Target, the zinc finger SWIM domain-containing protein 7 homolog from Dictyosteliales: MATTINTSNKNTVKLLDILKIIFENNKTNTISEETLLSLYYIFDQTIFASLELIDKELITKYVFQPSNRYFYVVEGRKGAKYMCLIQGDYCSCPSFNFSVLLKSDSVYCKHQISSILAEIISNVKVIEFDDSEYQSQILSIESLSFKTPTHKFQQK

Starting design, a 68-residue minibinder: SFPLLRKFQRVHRENEPDDKIIEGFYILKEMAKDDPALKRVVKEHLRKAIKHTEAVSRAAKKVLRELN

Structure prediction before any mutation:
């Protein structure tokens, strides 16, 4: 019973792998017209919103030292913040949780797409933290992802 | 200013005609030919394109067969 493999990946189309292939023919340090078309053909209307997030510089990379662990934080409306984990193909936003996880759709959210694109074109802000802050930063961002009314949490 | 978004909007507008959409299918086919995961994503896009114009629908069906 050593290998009960249900790997197949019925659900594992990794966003990073898709983007690596799309950018393989991108010969510049920017996003070429051919690359933009490929992004549109794959991600459809979501690419509009993803590019807007990059243009607005709303994406920050949180890096934790010395492990070099990281995730992206994308700013939303009204003080919301969303966390994107590249390795886990995860975003803390409601759209990802509803469309991707609950409906088993293969749709990626704009926050995931924009974070990886911003990294590829080197247009991402970086903030460094100590590894001891990793869990507290995750909890902090998650508390802002659902726009929970700011009531008297014990957050001071 | 939105330089990436403006560039994309221009590129998108220039590539709205059916013949440009069809050219895109062949770019996607070549990109995906050696990657099973990307093939699945491209096939999903092509299946949605079947609902477009008759010319685009016919081309999408052809490229779907060629990806197998």
């Amino acid at each position: 019973m050593a290998t009960t493999i249900n790997t197949s990946n019925k659900n594992t189309v990794k966003l990073l792998d898709i983007l690596k292939i799309i950018f393989e023919n991108n010969k510049t340090n920017t996003i070429s017209e051919e690359t933009l078309l490929s992004l549109y053909y794959i991600f459809d209307q979501t690419i509009f919103a993803s590019l807007e997030l990059i243009d607005k510089e709303l994406i920050t990379k949180y890096v934790f030292q010395p492990s070099n662990r990281y995730f992206y934080v994308v700013e939303g409306r009204k003080g919301a913040k969303y966390m994107c984990l590249i390795q886990g193909d995860y975003c803390s936003c409601p759209s990802f949780n509803f469309s991707v996880l609950l409906k088993s759709d293969s749709v990626y959210c704009k926050h995931q797409i924009s974070s990886i694109l911003a990294e590829i074109i080197s247009n991402v802000k970086v903030i460094e933290f100590d590894d001891s802050e990793y869990q507290s930063q995750i909890l902090s961002i998650e508390s802002l992802s659902f726009k929970t009314p700011t009531h008297k949490f014990q957050q001071k | 200013s939105f330089p990436l978004l403006r560039k994309f909007q221009r590129v998108h507008r220039e590539n709205e005609p059916d013949d440009k959409i069809i050219e895109g299918f062949y770019i996607l086919k070549e990109m995906a030919k050696d990657d099973p995961a990307l093939k699945r994503v491209v096939k999903e896009h092509l299946r949605k394109a079947i609902k477009h114009t008759e010319a685009v629908s016919r081309a999408a069906k052809k490229v779907l067969r060629e990806l197998n």

The site was largely helical. The binder's first helix laid Leu4, Leu5 and Phe8 on a hydrophobic patch formed by target Ile31, Leu36, Tyr40, Ile47, Phe48, Leu51 and Ile54, bordered by acidic Glu33, Glu52 and Asp55. Its second and third helices reached another patch, around target Val13, Ile18, Ile21, Tyr41 and Ile42. All structures and outcomes here reflect how a predictive model saw the interface, and none was measured in a laboratory.

## Mutant 1: Q9K/L28A

Q9K/L28A was predicted to bind worse than the starting design. Binder Gln9 had rested on target Phe48, and Leu28 on target Tyr41 and Ile42. Alanine's shorter reach may have cost hydrophobic packing, but the mutant could not be placed reliably, and the two effects were inseparable.

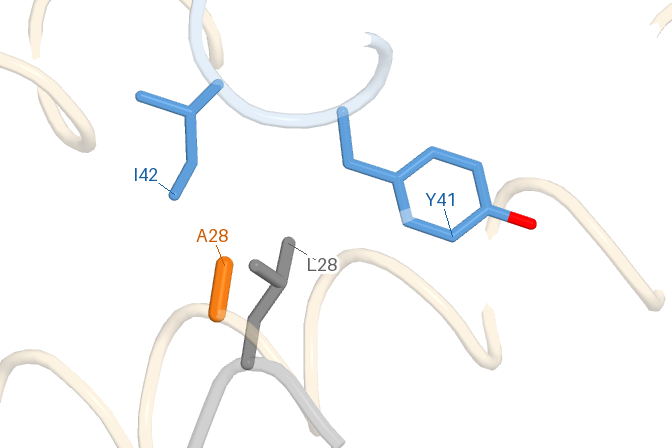
L28A beside target Tyr41 and Ile42, with the old side chain gray, the new one orange and target residues blue. Here and below, any dashes link polar atoms that lie close in one sampled model; the discussion ignores those that don't recur across predictions.

## Mutant 2: L5I/M31P

L5I/M31P scored far below the current lead, still the starting design. Binder Leu5 had touched target Phe48 and Glu52, while Met31 lay against target Ile21 and Ile22. Isoleucine branches close to the backbone and proline lacks an amide hydrogen, so either could have disturbed its helix. No dependable complex emerged.

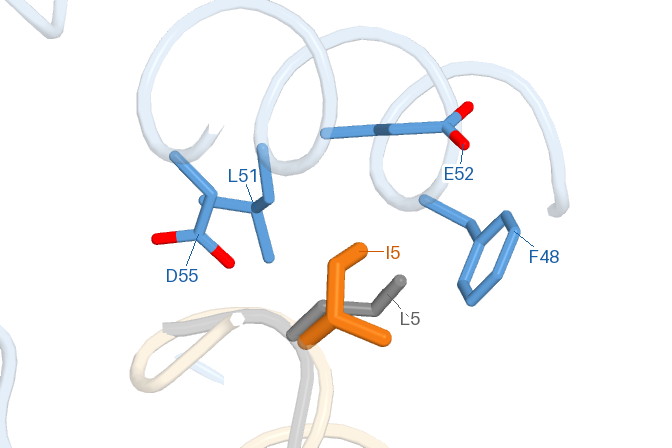
L5I near target Phe48, Leu51, Glu52 and Asp55.

## Mutant 3: L38E/R40H

With L38E/R40H, predicted binding was much worse. Binder Leu38 had nestled against target Ile18 and Ile21, whereas Arg40 only grazed target Val13. The cost of burying a carboxylate between isoleucines was a plausible cause, although the new arrangement was uncertain.

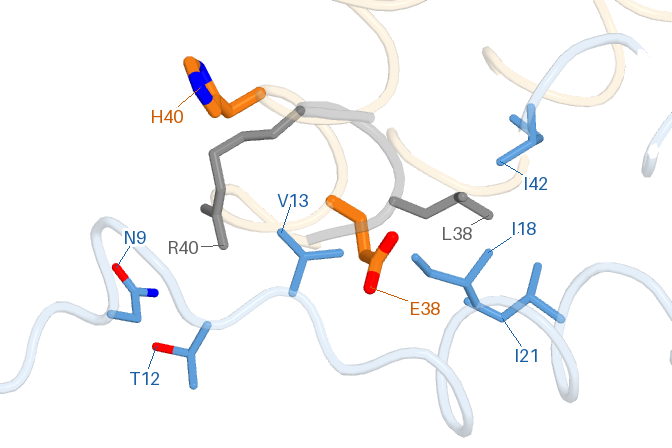
L38E/R40H laid onto the earlier pose, near target Val13, Ile18, Ile21 and Ile42.

## Mutant 4: L4F/L28V

The L4F/L28V mutant scored below the current lead. Binder Leu4 had fitted among target Ile31, Leu51, Ile54 and Asp55, where a rigid ring might have been too bulky. Valine at 28 might also have fallen short of target Tyr41 and Ile42. The model offered no firm placement to test either idea.

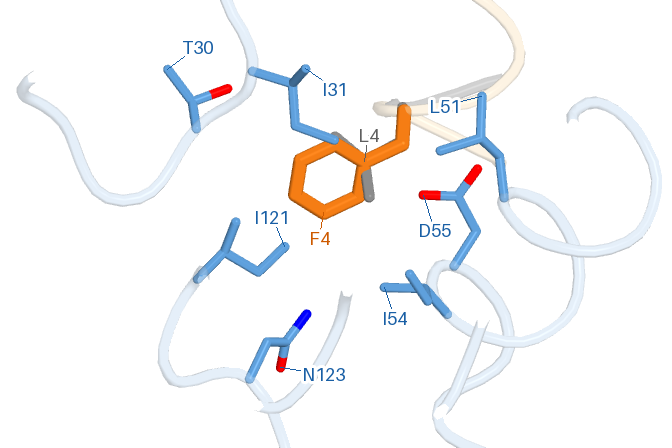
L4F among target Ile31, Leu51, Ile54, Asp55 and Ile121.

## Mutant 5: E16M/I27T/R40E

E16M/I27T/R40E scored about level with the current lead and was not kept. Neither glutamate nor methionine at binder position 16 made a lasting contact. Ile27 had brushed target Glu34 and Ser38, and threonine brushed only Ser38. Glu40 lost arginine's faint contact with target Val13. These peripheral positions apparently tolerated even a charge reversal.

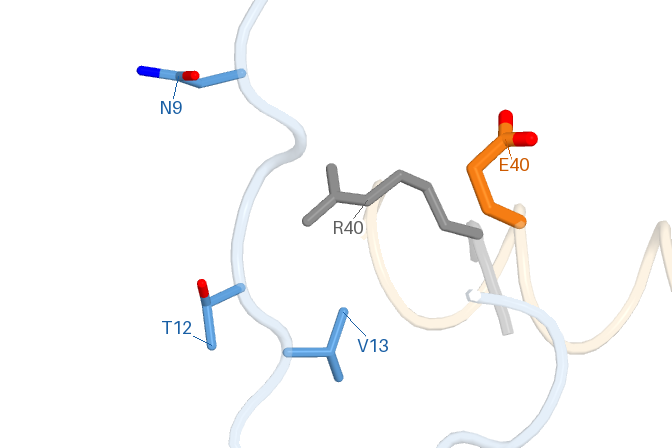
R40E near target Asn9, Thr12 and Val13.

## Mutant 6: Q9F/D35F

Q9F/D35F was predicted to bind far worse. Binder Gln9 had bordered target Phe48, and the loop residue Asp35 had touched target Ile21. Aromatic rings could in principle suit such nonpolar neighbours, so the old contacts did not explain the loss, and no credible new ones were modelled.

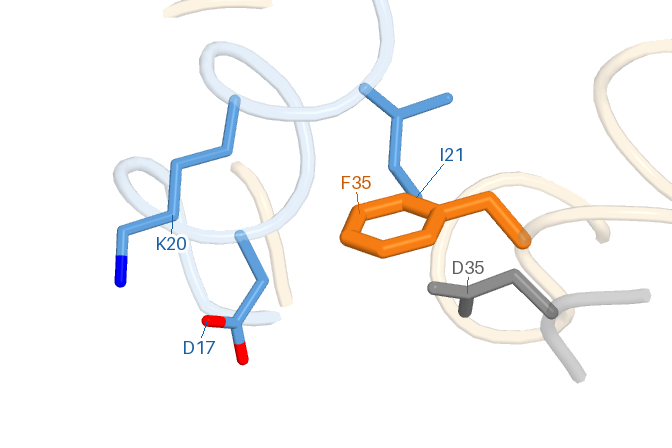
D35F laid onto the earlier pose, near target Asp17, Lys20 and Ile21.

## Mutant 7: L5Q/E14D/D35P

The triple substitution L5Q/E14D/D35P scored far below the current lead, with its position on the target unresolved. Glutamine put a polar group where binder Leu5 had met target Phe48. Aspartate at 14 retained a negative charge that had sat close to target Glu33, and proline at 35 restricted the loop beside target Ile21. Any of these could have contributed.

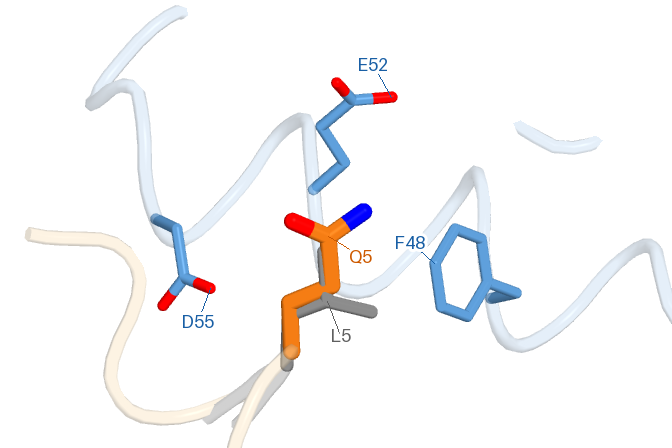
L5Q near target Phe48, Glu52 and Asp55.

## Mutant 8: L38Q/R40Q

Much weaker binding was predicted for L38Q/R40Q. As in mutant 3, a polar residue replaced the binder leucine that had contacted target Ile18 and Ile21, and no trustworthy pose resulted. Since position 40 had accepted glutamate in mutant 5, the loss of Leu38 was the likelier cause.

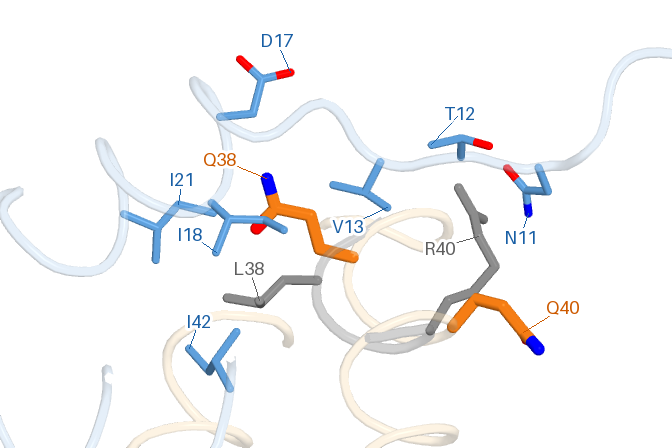
L38Q/R40Q near target Val13, Ile18, Ile21 and Ile42.

## Mutant 9: H12F/A37V/T53S

H12F/A37V/T53S scored well below the current lead, a large drop. Binder His12 had both packed against target Tyr40 and hydrogen-bonded to it, and phenylalanine could not form that bond. Valine added bulk where Ala37 had met target Val13, while Thr53 had no regular partner. With the complex poorly defined, the cause remained open.

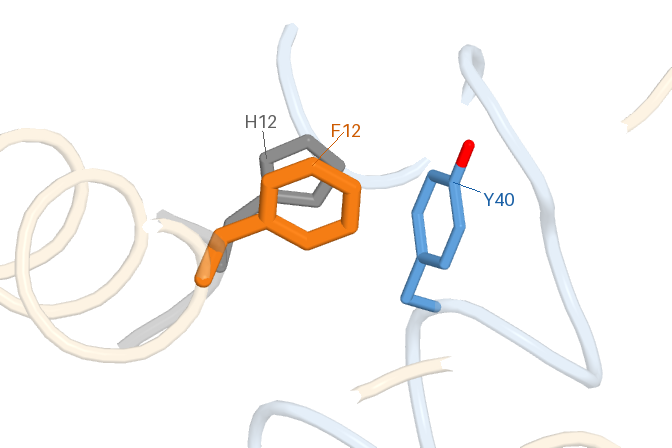
H12F beside target Tyr40.

## Mutant 10: G24V/D35F

For G24V/D35F, the prediction was worse binding. Binder Gly24 had only skimmed target Tyr41, and Asp35 had lain against target Ile21. The new contacts could not be established. D35F had also appeared in mutant 6, which cast suspicion on it without isolating it.

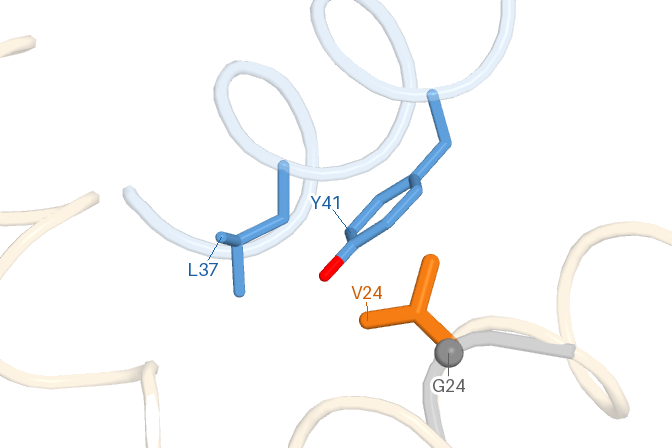
G24V near target Leu37 and Tyr41.

## Mutant 11: L4F/R40N/V42L

L4F/R40N/V42L was predicted to bind much worse and found no convincing placement. Binder Arg40 and Val42 had made only glancing contacts, with target Val13 and Ile42 respectively. Leu4 had been closely surrounded, and this second loss involving L4F suggested that the pocket by target Leu51 and Ile54 suited leucine better.

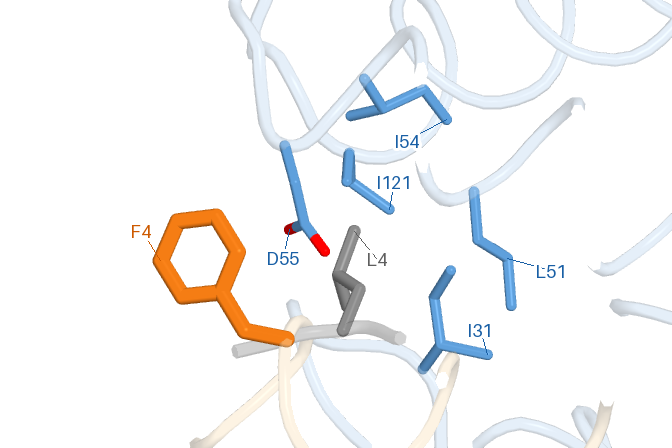
L4F laid onto the earlier pose, among target Ile31, Leu51, Ile54, Asp55 and Ile121.

## Mutant 12: P3V/L5M/D35P

The P3V/L5M/D35P mutant scored far below the current lead. Binder Pro3 had leaned on target Asp55, which accepted backbone hydrogen bonds from Leu4 and Leu5. Replacing the proline may have loosened this helix start, and methionine may have fitted target Phe48 less well. D35P again altered the loop by target Ile21. The modelled complex was too doubtful to distinguish these possibilities.

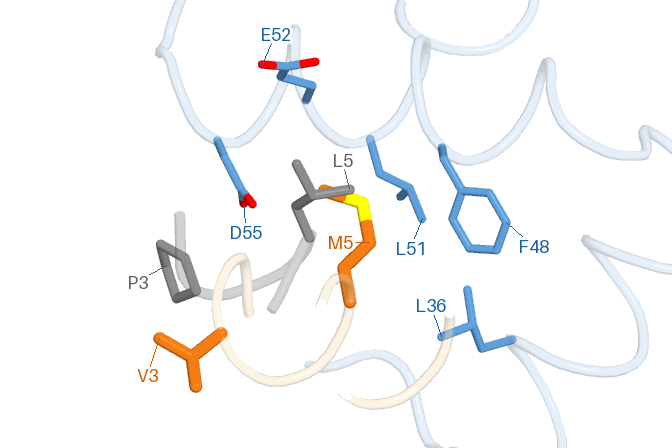
P3V/L5M near target Phe48, Leu51, Glu52 and Asp55.

## Mutant 13: F2L/N15F/E44D

Predicted binding fell sharply with F2L/N15F/E44D. Binder Phe2 had spread across target Glu52, Asp55 and Lys56, a surface that leucine would probably cover less fully. Phenylalanine at 15 added bulk by target Leu37, and aspartate at 44 kept the negative charge that had been near target Asp105. No settled pose showed which mattered.

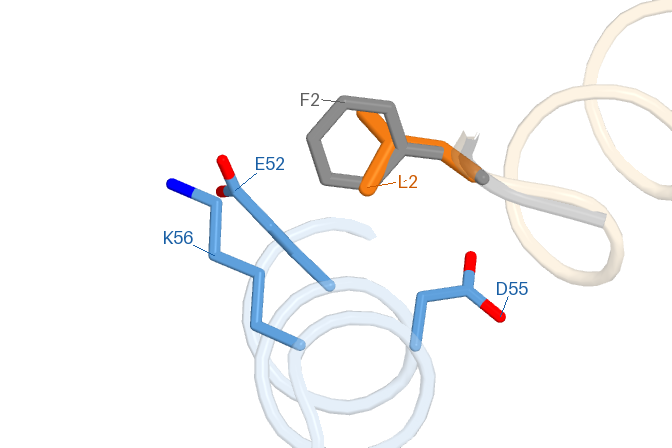
F2L beside target Glu52, Asp55 and Lys56.

## Mutant 14: G24F/I27P/A37G

G24F/I27P/A37G was predicted to bind far better and became the current lead. Where binder Gly24 had scarcely reached target Tyr41, phenylalanine packed against Glu34, Leu37, Ser38 and Tyr41. Pro27 retained only a light touch on target Glu34, and Gly37 gave up alanine's contact with target Val13.

Elsewhere, binder Met31 gained target Ser38, Leu38 gained Ile42, and Lys48 formed a salt bridge with target Asp44. Binder Gln9 left target Phe48, and Leu28 left Ile42. The ring's added surface was one plausible benefit, but proline and glycine could also have reshaped their helices, and no substitution was tested alone.

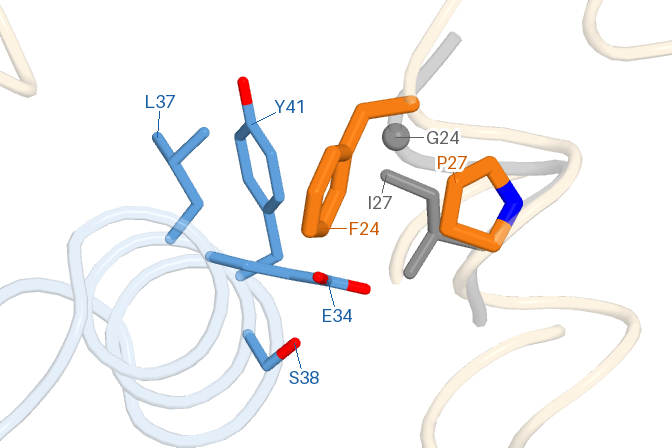
G24F/I27P against target Glu34, Leu37, Ser38 and Tyr41.

## Mutant 15: P27T/A55E

P27T/A55E scored far below the new lead. Binder Pro27 had been in marginal contact with target Glu34, and Ala55 had no steady partner, so direct contacts did not explain why the pose became uncertain. Threonine at 27 had been tolerated in mutant 5, which suggested an effect on this lead's fold from either substitution.

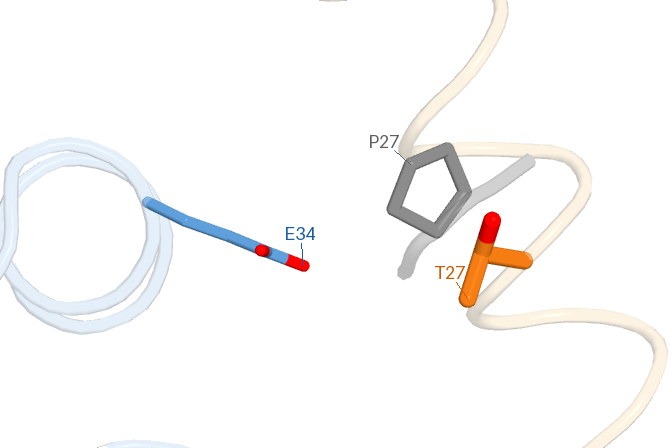
P27T laid onto the earlier pose, beside target Glu34.

## Mutant 16: F2N/F24Y

Far worse binding was predicted for F2N/F24Y, which could not be positioned with confidence. Asparagine removed the binder ring that had covered target Asp55 and Lys56. Tyrosine added a hydroxyl that might not have fitted where Phe24 met target Leu37 and Tyr41. Both mutants lacking Phe2 had now lost heavily, though each carried other changes.

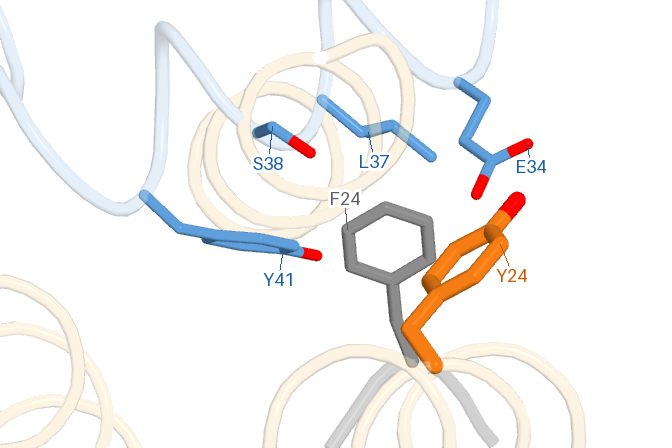
F24Y laid onto the earlier pose, near target Glu34, Leu37, Ser38 and Tyr41.

## Mutant 17: H12L/F24G

H12L/F24G scored above the current lead and replaced it. Binder Leu12 gave up histidine's hydrogen bond but packed against both target Tyr40 and Phe48. Position 24, glycine once more, lost the ring's contacts and lay lightly against target Tyr40, Gln45 and Phe48.

The binder also shifted. Its Glu16 reached target Leu37, and its Lys20 packed on target Tyr40 and hydrogen-bonded to it through the backbone. Binder Leu28 left target Tyr41, while Met31 left Ile22 and Ser38. Leucine's nonpolar surface and glycine's small size may together have let the second helix settle by target Phe48. Neither Phe24 nor the His12 hydrogen bond was needed in this arrangement.

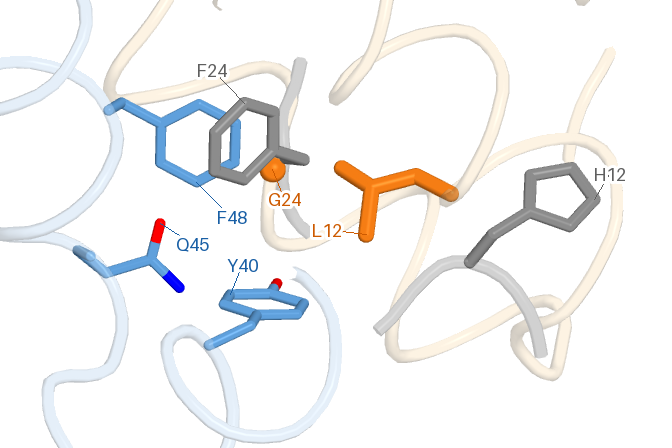
H12L/F24G near target Tyr40, Gln45 and Phe48, with the old binder laid onto the new pose.

## Mutant 18: P3V/K7L/E16K

The P3V/K7L/E16K mutant was predicted to bind much worse than the current lead. Binder Lys7 had hydrogen-bonded to the backbone of target Ile31 while lying along Leu36, and leucine could supply only the nonpolar part. Pro3's fit against target Asp55 and Glu16's against Leu37 were also at stake. No reliable structure separated the three.

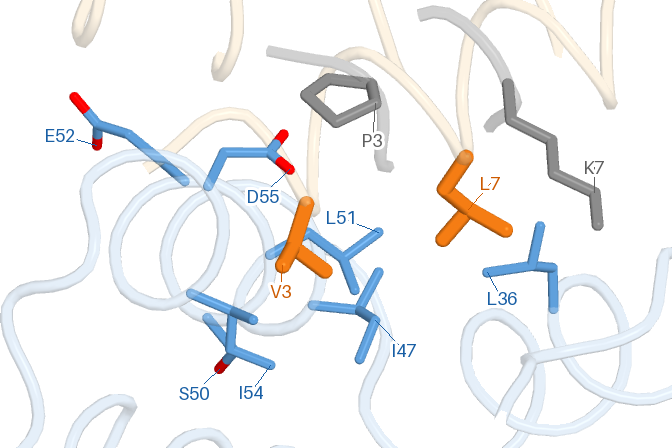
P3V/K7L laid onto the earlier pose, near target Leu36, Leu51, Ile54 and Asp55.

## Mutant 19: K7Q/L38K

K7Q/L38K scored far below the current lead, again without a well-defined complex. Glutamine, shorter than lysine and uncharged, may have bonded less well to the backbone of target Ile31. Binder Leu38 now lay against target Glu52, where lysine might have formed a salt bridge, yet the pair still lost. Leucine there may also have supported the binder's own core.

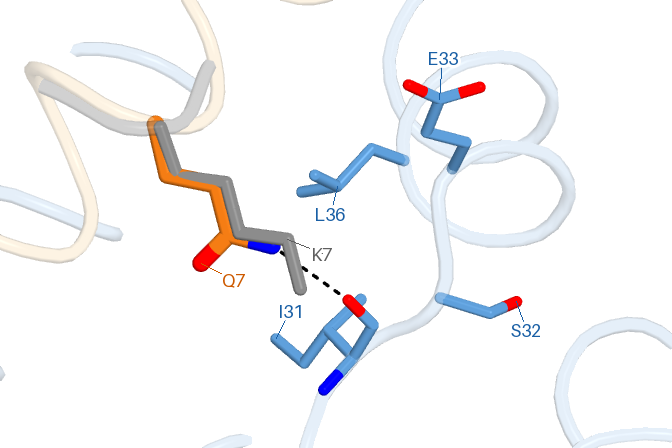
K7Q near target Ile31, Ser32, Glu33 and Leu36.

## The final design

The best design was mutant 17: SFPLLRKFQRVLRENEPDDKIIEGFYPLKEMAKDDPGLKRVVKEHLRKAIKHTEAVSRAAKKVLRELN

It differed from the start by H12L/I27P/A37G, had a confidently modelled interface and was predicted to bind far better.

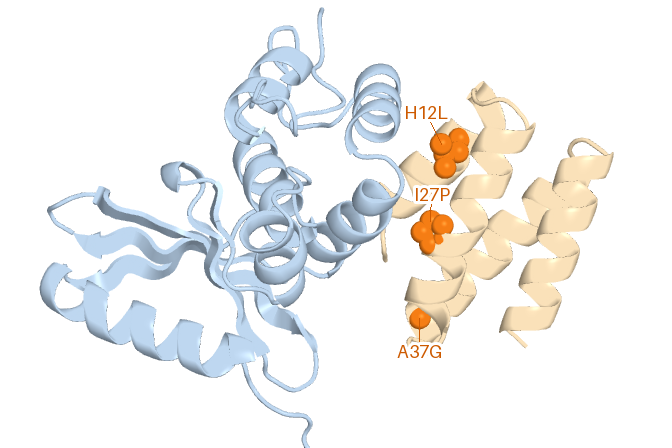
The final complex, with the target pale blue, the binder pale orange and side chains that differ from the start as orange spheres.

The predictions favored a helix presenting binder Leu4, Leu5, Phe8, Val11 and Leu12 to the target's hydrophobic patch, with Phe8, never substituted, against target Leu36, Tyr40, Ile47, Phe48 and Leu51. At the helix start, they favored binder Phe2 and Pro3 over target Asp55, with backbone hydrogen bonds to its carboxylate. Long basic side chains suited the rim: binder Lys7 reached the backbone of target Ile31, Arg10 paired with Glu33, and Lys20 with Asp44.

In the favored pose, binder position 24 was small, Pro27, Leu28 and Met31 gathered around target Phe48, and Leu38 met target Glu52. Binder Asp34 and Asp35 paired with target Arg77 and Lys56.

The changes to avoid, all inferred from combined substitutions, were a ring at binder position 4, polar residues at 38, and replacement of Phe2, Pro3, Leu5, Lys7 or Asp35.